# Antibody Recognition of a Bacterial Monooxygenase

The target, a bacterial monooxygenase: MTEEKLPERYVGPVMRVGDLADAVLDAIRIDNNEREIDVDEHASYIRIKVLGLCVIHLDTVSKMVGRKITRGDIEMMMPSFEGFITTTTDSIVFRDKY

The starting antibody Fv, with heavy and light chains each numbered sequentially: VH: QVQLVQSGAEVKKPGSSVKVSCKASGGSISDSHYSWVRQAPGQGLEWMGWIFLFFGGTNYAQKFQGRVIITADESSNTAYMELNSLKSEDTAVYYCAKSRRYDFDSEYYPNNAALVIWGQGTMVTVSS VL: DIVLTQTPLSLPVSLGDQASISCRSSQSLLYDNDTYLLHWYLQKPGQSPKLLIYKASNRASGVPDRFSGSGSGTDFTLKISRVEAEDLGVYFCSQNLQGFQYTFGAGTKLELK

Predicted structure:
């Protein structure tokens, strides 16, 4: 790859605290295991930060929480995020550039 | 019941910056997405970004990434949009607009989608 | 980006006419089984936009019942059963399917013949 090395930025969801937020964090750690991950914890929410690219696979979240999880279920508990968001039937993806 | 009142019109030179304010009354600047939307003369609406102060998040449209800074000050109940490196094509009316208040006790994402309250707009003219 | 295409761009009417405005999306705006994140705003001359219809078919508070929204998938329609003078202005459709990131149609100007 001939791309000039520019600093990546943290991207990812802000999730209301709860079992779904914990499952999303676990899923992110599984499916983005080669990237730097940092978590800012607050009383009522967590900010999940993944360097450059954050992929949430809905099937992985479902396994972590023990029930079928849709895109809408996550978005109802995701009042904020960092990066450019794209969704498919199977995933939610955050990127530092479009 | 919430009202958004914006700062007055501005005339700017190319290359300079503008900072427009949006003061909320009857509600909190921190309790929902506060968006900035602009409209060039005779043109349509263009979303620039939002801030959701309670969660400490901002998000910008790709076109404006790097030139726009959206902030808010809870003590004055005011949001701000700063646009840098102004060009003549940035001549527009700039609106602040908010979604419905976020309710921690319910599932409000689809209900918070629309921009339900708009400020009166701020004309920014960029000319030599 | 999700592109919204409005037709027509200009709609000349007489007062009392029925008016119909179309908004077509470059991709489906389905959020869940029954919800489409497509909204309609009216901007009267010299005023800021005001919300008319949210989630394709729900009238905002204070909006007369002569306004109705319909559609699904990629194709949406705003209808005015009997145009009144206060209805003149520019109508915009908007979507925010992907995380409160909004795009707008180019607008349809409802004006007297």
């Amino acid at each position: 790859m001939t791309e000039e090395k520019l600093p990546e930025r943290y991207v990812g969801p802000v999730m209301r605290v709860g079992d779904l937020a914990d499952a999303v964090l676990d899923a992110i750690r599984i499916d983005n295991n080669e990237r730097e991950i940092d978590v800012d914890e607050h009383a009522s929410y967590i900010r999940i930060k993944v360097l450059g690219l954050c992929v949430i696979h809905l099937d992985t979240v479902s396994k972590m929480v023990g029930r079928k999880i849709t895109r809408g279920d996550i978005e109802m508990m995701m009042p904020s995020f960092e990066g450019f968001i794209t969704t498919t039937t199977d995933s939610i993806v955050f990127r530092d550039k479009y | 019941q919430v009202q958004l009142v914006q700062s007055g019109a501005e005339v700017k030179k190319p290359g300079s910056s503008v900072k427009v304010s949006c003061k909320a009354s009857g509600g909190s600047i921190s309790d929902s997405h506060y968006s900035w939307v602009r409209q060039a003369p005779g043109q349509g609406l263009e979303w620039m970004g939002w801030i959701f102060l309670f969660f400490g998040g901002t998000n910008y449209a790709q076109k404006f990434q790097g030139r726009v800074i959206i902030t808010a000050d809870e003590s004055s109940n005011t949001a701000y949009m700063e646009l840098n490196s102004l060009k003549s094509e940035d001549t527009a009316v700039y609106y602040c607009a908010k979604s419905r208040r976020y309710d921690f006790d319910s599932e409000y994402y689809p209900n918070n989608a629309a921009l339900v309250i708009w400020g009166q707009g701020t004309m920014v003219t960029v000319s030599s | 980006d999700i592109v919204l295409t409005q037709t027509p761009l200009s709609l000349p009417v007489s007062l009392g006419d029925q008016a119909s405005i179309s908004c077509r999306s470059s991709q489906s705006l389905l959020y869940d089984n029954d919800t489409y994140l497509l909204h309609w705003y009216l901007q009267k001359p010299g005023q800021s936009p005001k919300l008319l219809i949210y989630k394709a078919s729900n009238r905002a508070s204070g909006v007369p019942d002569r306004f109705s929204g319909s559609g699904s998938g990629t194709d949406f329609t705003l209808k005015i059963s009997r145009v009144e003078a206060e209805d003149l202005g520019v109508y915009f459709c908007s979507q925010n399917l992907q995380g409160f990131q909004y795009t707008f149609g180019a607008g349809t100007k409802l004006e007297l013949k």

All structures and binding effects described here are computed predictions, not laboratory measurements.

## Heavy tyrosine 108 to proline; light tyrosine 31 to leucine

Light Tyr31 hydrogen-bonds to the backbone of target Gly72, while heavy Tyr108 has no lasting contact. Together the substitutions leave the predicted hold tighter, and this variant becomes the baseline.

Light Leu31 rests against target Gly72 and Met76, and heavy Pro108 finds no steady partner. Nonpolar packing may suit this helix, although neither substitution is tested alone.

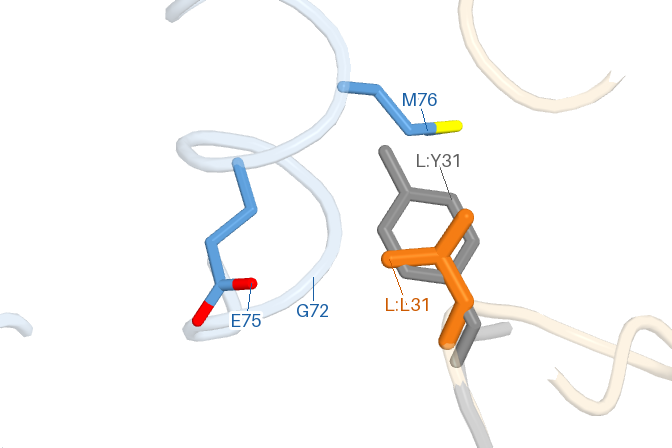
Light tyrosine 31 to leucine by target Gly72, Glu75 and Met76, with the old side chain gray (overlaid on the new pose), the new orange and the target blue. Dashes in these pictures mark polar contacts in a single prediction; only those that persist from model to model count as bonds in the text.

## Light glutamine 98 to valine

Light Gln98 touches and hydrogen-bonds to target Thr87, and its backbone bonds to target Glu75. The valine variant is predicted to bind better and is carried forward.

Light Val98 instead meets target Ile85. A hydrophobic contact here is plausibly worth more than hydrogen bonds that compete with water.

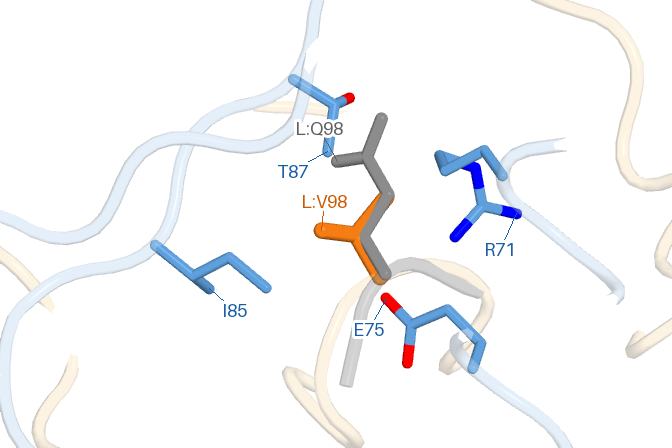
Light glutamine 98 to valine, with target Glu75, Ile85 and Thr87.

## Heavy phenylalanine 52 to histidine, tyrosine 102 to phenylalanine, aspartate 103 to serine; light leucine 30 to phenylalanine

Heavy Phe52 and Tyr102 lie against target Pro79, heavy Asp103 is unengaged, and light Leu30 grazes target Arg71. In the model, this set falls far short of the baseline.

Heavy His52 contacts target Ser80, while the other new residues make no stable contact. Losing aromatic packing around target Pro79 is a likely cost.

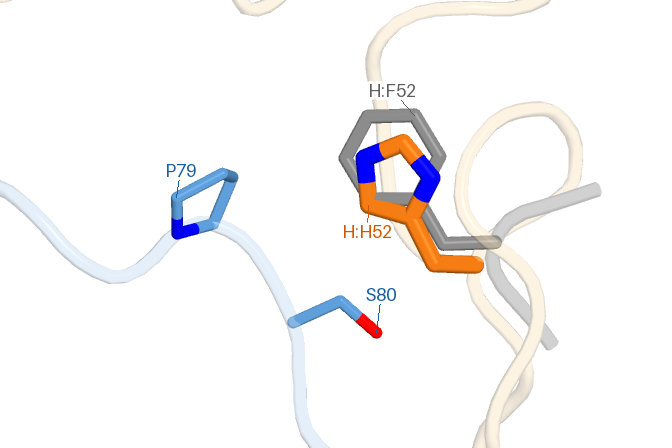
Heavy phenylalanine 52 to histidine, with target Pro79 and Ser80.

## Heavy phenylalanine 54 to tyrosine, tyrosine 102 to tryptophan; light leucine 31 to serine, valine 98 to histidine

Heavy Phe54 and Tyr102 touch target Tyr45 and Pro79, respectively. Light Leu31 covers target Gly72 and Met76, and light Val98 meets target Ile85. The substitutions leave the predicted hold much looser.

Both heavy-chain rings keep their partners, but light Ser31 disengages and light His98 only brushes target Arg71 and Glu75. This points toward lost hydrophobic packing in the light chain.

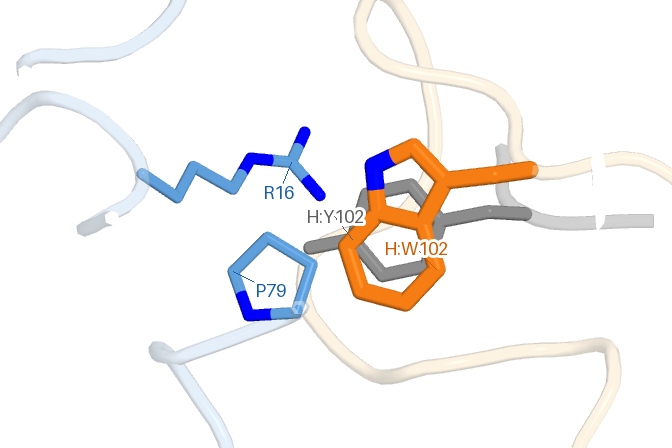
Heavy tyrosine 102 to tryptophan, with target Arg16 and Pro79.

## Heavy tyrosine 109 to glutamate

Heavy Tyr109 skims target Glu75 and Met76. The glutamate variant is expected to bind better and becomes the baseline.

Heavy Glu109 scarcely reaches target Met76, so its own contacts do not explain the gain. Elsewhere some contacts lapse, while heavy Trp50 gains target Ser80 and light Val98 gains target Thr87.

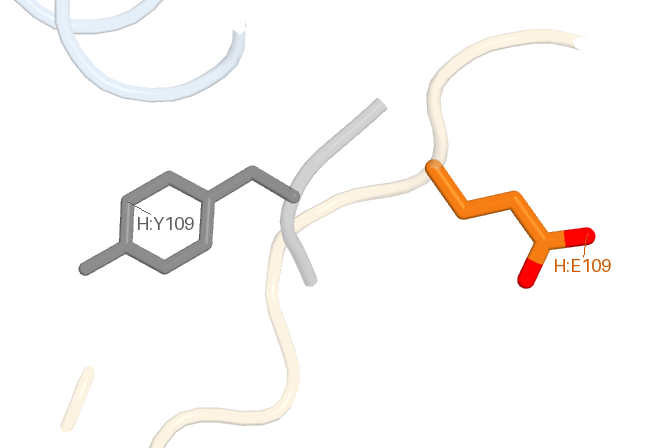
Heavy tyrosine 109 to glutamate, with the old binder overlaid on the new pose and no target residue near enough to draw.

## Heavy glycine 57 to proline, proline 110 to tyrosine; light leucine 31 to phenylalanine, glycine 99 to serine

Heavy Gly57 grazes target Ser80, and heavy Pro110 contacts target Met76. Light Leu31 covers target Gly72, Glu75 and Met76, and the light Gly99 backbone bonds to that glutamate. The set greatly underperforms the baseline in prediction.

Heavy Pro57 and light Ser99 add contacts, including target Phe81, and light Phe31 keeps leucine's partners, but heavy Tyr110 loses target Met76. Exchanging glycines and prolines may strain the loops.

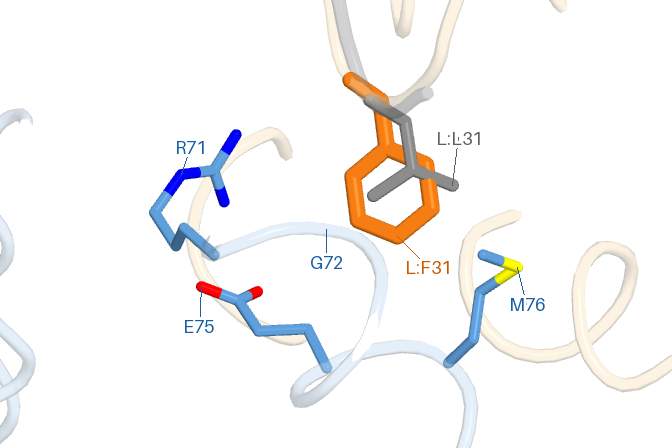
Light leucine 31 to phenylalanine, with target Gly72, Glu75 and Met76.

## Heavy asparagine 59 to serine, proline 108 to leucine; light leucine 97 to glycine, phenylalanine 100 to leucine

Heavy Asn59 touches target Phe81, and heavy Pro108 now meets target Arg16 and Met77. The light Leu97 backbone bonds to target Arg71, while light Phe100 skims target Met78 and Pro79. These substitutions loosen the modelled hold.

Heavy Ser59 and light Gly97 preserve their contacts, and light Leu100 settles against target Met78 and Phe81. Heavy Leu108 disengages, perhaps because proline's rigidity positions that loop.

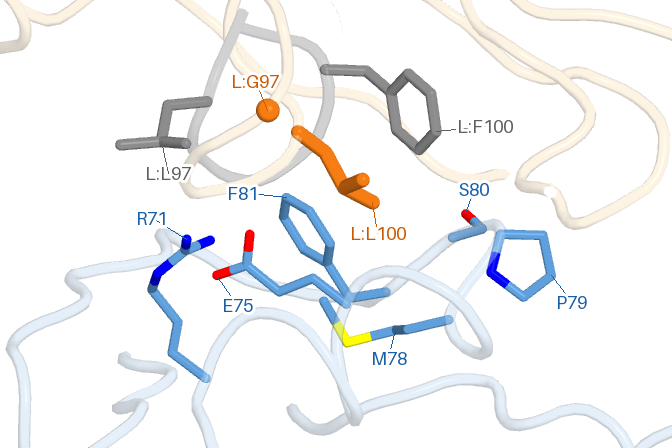
Light phenylalanine 100 to leucine and leucine 97 to glycine, with target Arg71, Met78, Pro79 and Phe81.

## Heavy phenylalanine 54 to leucine; light leucine 31 to tyrosine

Heavy Phe54 leans on target Tyr45, and light Leu31 on target Gly72, Glu75 and Met76. This variant is predicted to bind far worse.

Light Tyr31 keeps those partners and adds hydrogen bonds to the target backbone, whereas heavy Leu54 hardly reaches target Tyr45. The lost aromatic pairing is a plausible cause, though the restored tyrosine may contribute.

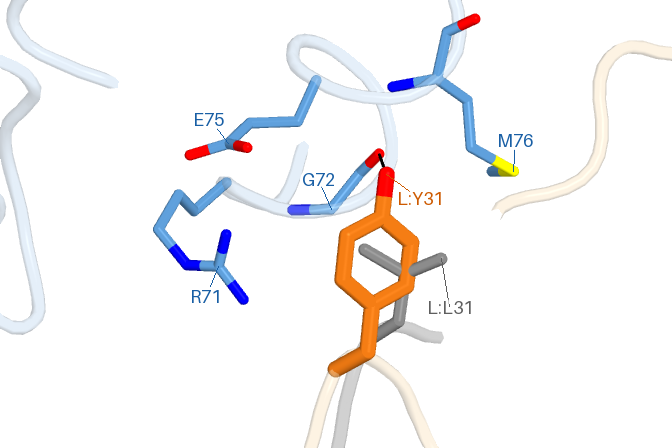
Light leucine 31 to tyrosine, with target Gly72, Glu75 and Met76.

## Heavy tyrosine 102 to phenylalanine, aspartate 103 to serine; light leucine 31 to glutamine, leucine 97 to phenylalanine

Heavy Tyr102 contacts target Pro79, and heavy Asp103 grazes target Arg16. Light Leu31 covers its helical patch, and the light Leu97 backbone bonds to target Arg71. As modelled, the set underperforms the baseline.

Both new heavy residues engage target Arg16, and light Phe97 adds packing against target Arg71. Light Gln31, however, retains only target Gly72, suggesting that uncovering target Glu75 and Met76 outweighs these gains.

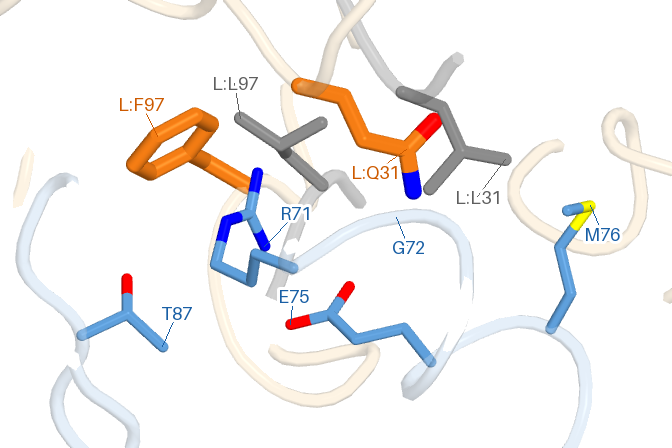
Light leucine 31 to glutamine and leucine 97 to phenylalanine, with target Arg71, Gly72, Glu75 and Met76.

## Heavy tyrosine 102 to aspartate, phenylalanine 104 to tryptophan; light leucine 30 to tyrosine, glycine 99 to lysine

Heavy Tyr102 touches target Pro79, heavy Phe104 meets target Arg16 and Ser44, and light Leu30 skims target Arg71. Light Gly99 bonds to target Glu75. The substitutions leave the computed hold far looser.

Heavy Asp102 trades its proline contact for a salt bridge with target Arg16, and light Tyr30 is unengaged. Heavy Trp104 and light Lys99 lose backbone bonds to target Arg16 and Glu75, respectively, which the salt bridge apparently cannot offset.

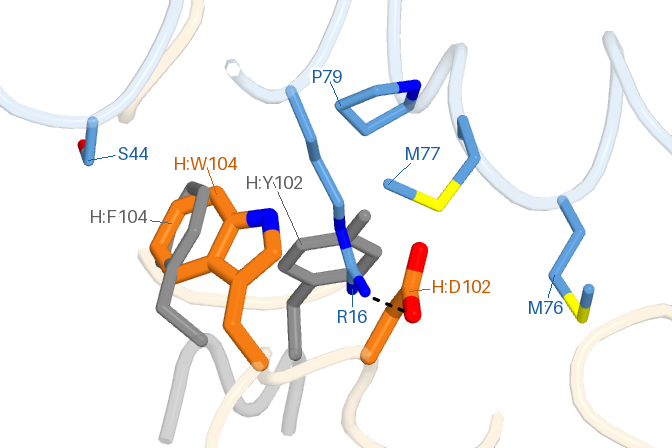
Heavy phenylalanine 104 to tryptophan and tyrosine 102 to aspartate, with target Arg16, Ser44 and Pro79.

## Light phenylalanine 100 to glutamine

Light Phe100 only brushes target Met78 and Pro79. The glutamine variant is predicted to bind about equally and is not retained.

Light Gln100 has no steady partner, suggesting that the ring contributes little.

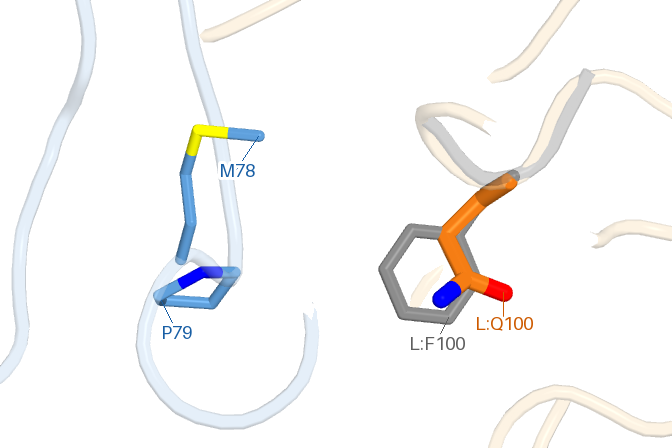
Light phenylalanine 100 to glutamine, with target Met78 and Pro79.

## Heavy serine 106 to glycine, asparagine 111 to histidine; light leucine 97 to isoleucine, glutamine 101 to threonine

Backbone bonds join heavy Ser106 to target Arg16 and light Leu97 to target Arg71. Heavy Asn111 grazes target Met76, and light Gln101 grazes target Ile85. In prediction, the set stands far below the baseline.

The binder shifts on the target. Light Ile97 keeps its bond, heavy His111 skims target Arg16 and Pro79, and heavy Gly106 and light Thr101 disengage. Heavy Phe104 also loses packing against target Arg16, so disruption there may be responsible.

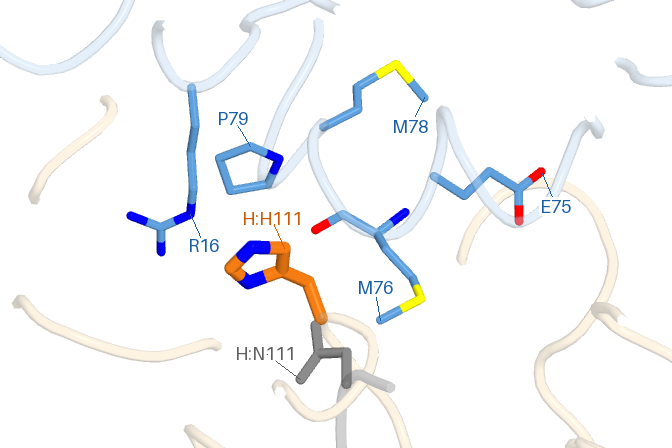
Heavy asparagine 111 to histidine, with target Arg16, Met76 and Pro79.

## Heavy serine 106 to leucine

Heavy Ser106 bonds through its backbone to target Arg16. Leucine leaves the predicted hold about as it was, and the baseline stays.

The bond persists, presumably because it does not require serine's side chain.

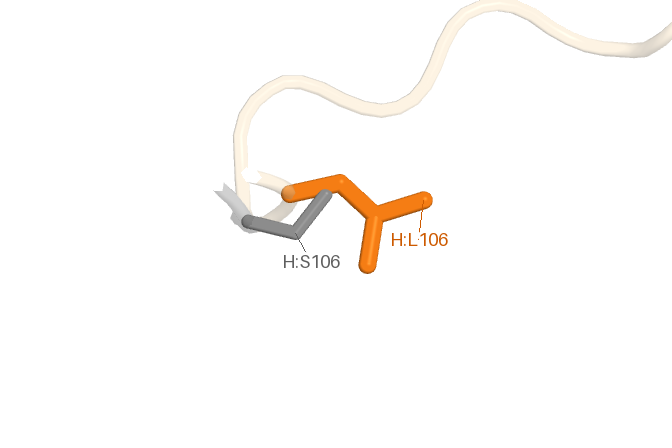
Heavy serine 106 to leucine, with no target residue near enough to draw.

## Heavy serine 106 to leucine; light aspartate 32 to serine, glycine 99 to phenylalanine, glutamine 101 to alanine

Heavy Ser106 and light Gly99 make backbone bonds to target Arg16 and Glu75, respectively. Light Asp32 sits near the like-charged target Asp73, and light Gln101 brushes target Ile85. The set outperforms the baseline in the model and is carried forward whole.

Both bonds survive, and light Ala101 is unengaged. Light Ser32 hydrogen-bonds to target Asp73 and touches target Met76, while light Phe99 nestles among target Arg71, Glu75, Met78, Ile85, Thr87 and Ile92. Relieved repulsion and added burial may both help.

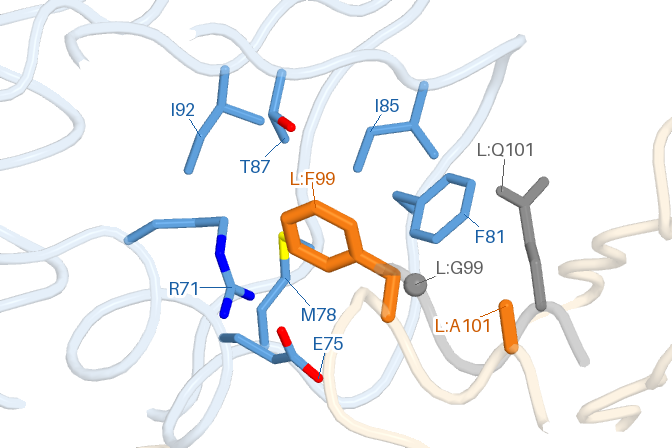
Light glycine 99 to phenylalanine and glutamine 101 to alanine, with target Glu75, Met78, Ile85 and Ile92.

## Heavy phenylalanine 54 to valine, phenylalanine 55 to threonine, leucine 106 to aspartate; light phenylalanine 99 to leucine

Both heavy phenylalanines contact target Tyr45, with heavy Phe55 also covering target Val14, Pro79 and Ser80. Heavy Leu106 bonds to target Arg16, and light Phe99 fills its pocket. This variant is expected to bind much worse.

Heavy Val54 and Asp106 disengage, and heavy Thr55 hydrogen-bonds to target Ser80 but abandons target Tyr45 and Pro79. Light Leu99 keeps only target Glu75 and Ile85. Removing the heavy-chain rings probably contributes.

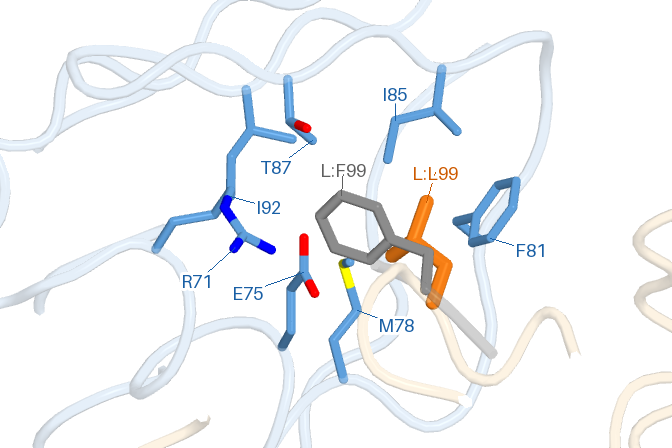
Light phenylalanine 99 to leucine, with target Glu75, Met78, Ile85 and Ile92.

## Light phenylalanine 99 to valine

Light Phe99 occupies the pocket that includes target Met78, Ile85 and Ile92. Valine roughly matches the baseline in prediction, and phenylalanine stays.

Light Val99 keeps the backbone bond and contacts target Glu75, Met78, Phe81 and Ile85. An aromatic ring therefore seems unnecessary here.

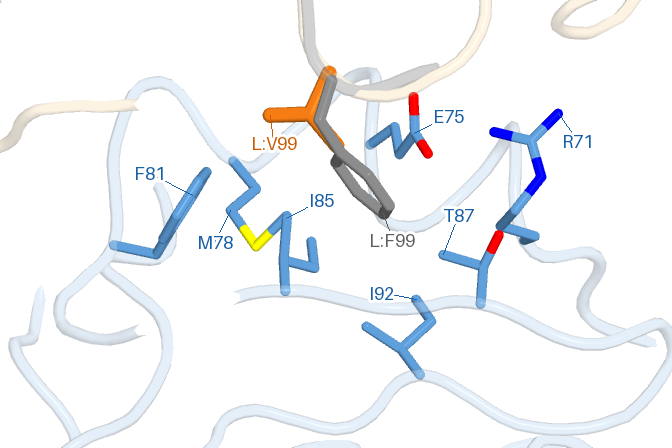
Light phenylalanine 99 to valine, with target Glu75, Met78, Phe81 and Ile85.

## What the target wants from a binder

The best design, predicted to bind far better than the start: VH: QVQLVQSGAEVKKPGSSVKVSCKASGGSISDSHYSWVRQAPGQGLEWMGWIFLFFGGTNYAQKFQGRVIITADESSNTAYMELNSLKSEDTAVYYCAKSRRYDFDLEPEPNNAALVIWGQGTMVTVSS VL: DIVLTQTPLSLPVSLGDQASISCRSSQSLLLSNDTYLLHWYLQKPGQSPKLLIYKASNRASGVPDRFSGSGSGTDFTLKISRVEAEDLGVYFCSQNLVFFAYTFGAGTKLELK

It carries heavy Leu106, Pro108 and Glu109 with light Leu31, Ser32, Val98, Phe99 and Ala101, and its interface is modelled with confidence.

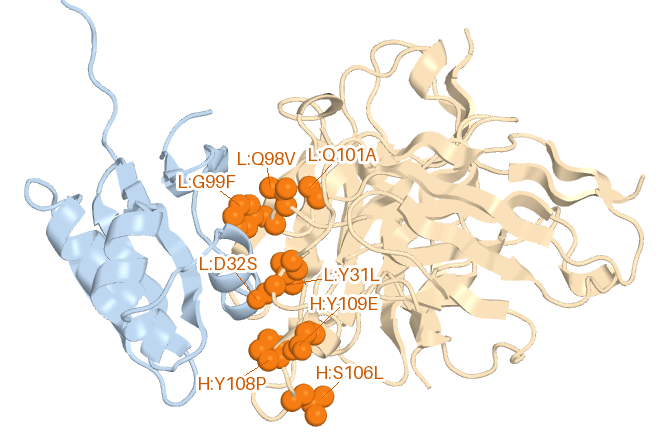
The final complex, with the target pale blue, the binder pale orange and the substituted side chains as orange spheres.

In the heavy chain, the predictions favor aromatic residues at 52, 54, 55 and 102 around target Tyr45 and Pro79, with heavy Trp50 against target Phe81. They also favor backbone bonds from heavy 104 and 106 to target Arg16, proline at heavy 108 and glutamate at heavy 109.

In the light chain, they favor leucine at 31 against target Met76, a neutral hydrogen-bonding residue at 32, a backbone bond from 97 to target Arg71, valine at 98, and phenylalanine or valine at 99. Only light Val98 and heavy Glu109 show predicted gains in isolation, so the other preferences are less certain.

The predictions argue against shrinking the heavy-chain aromatics, putting polar residues at light 31, placing negative charge beside target Asp73, or giving up established packing and backbone bonds for new polar contacts.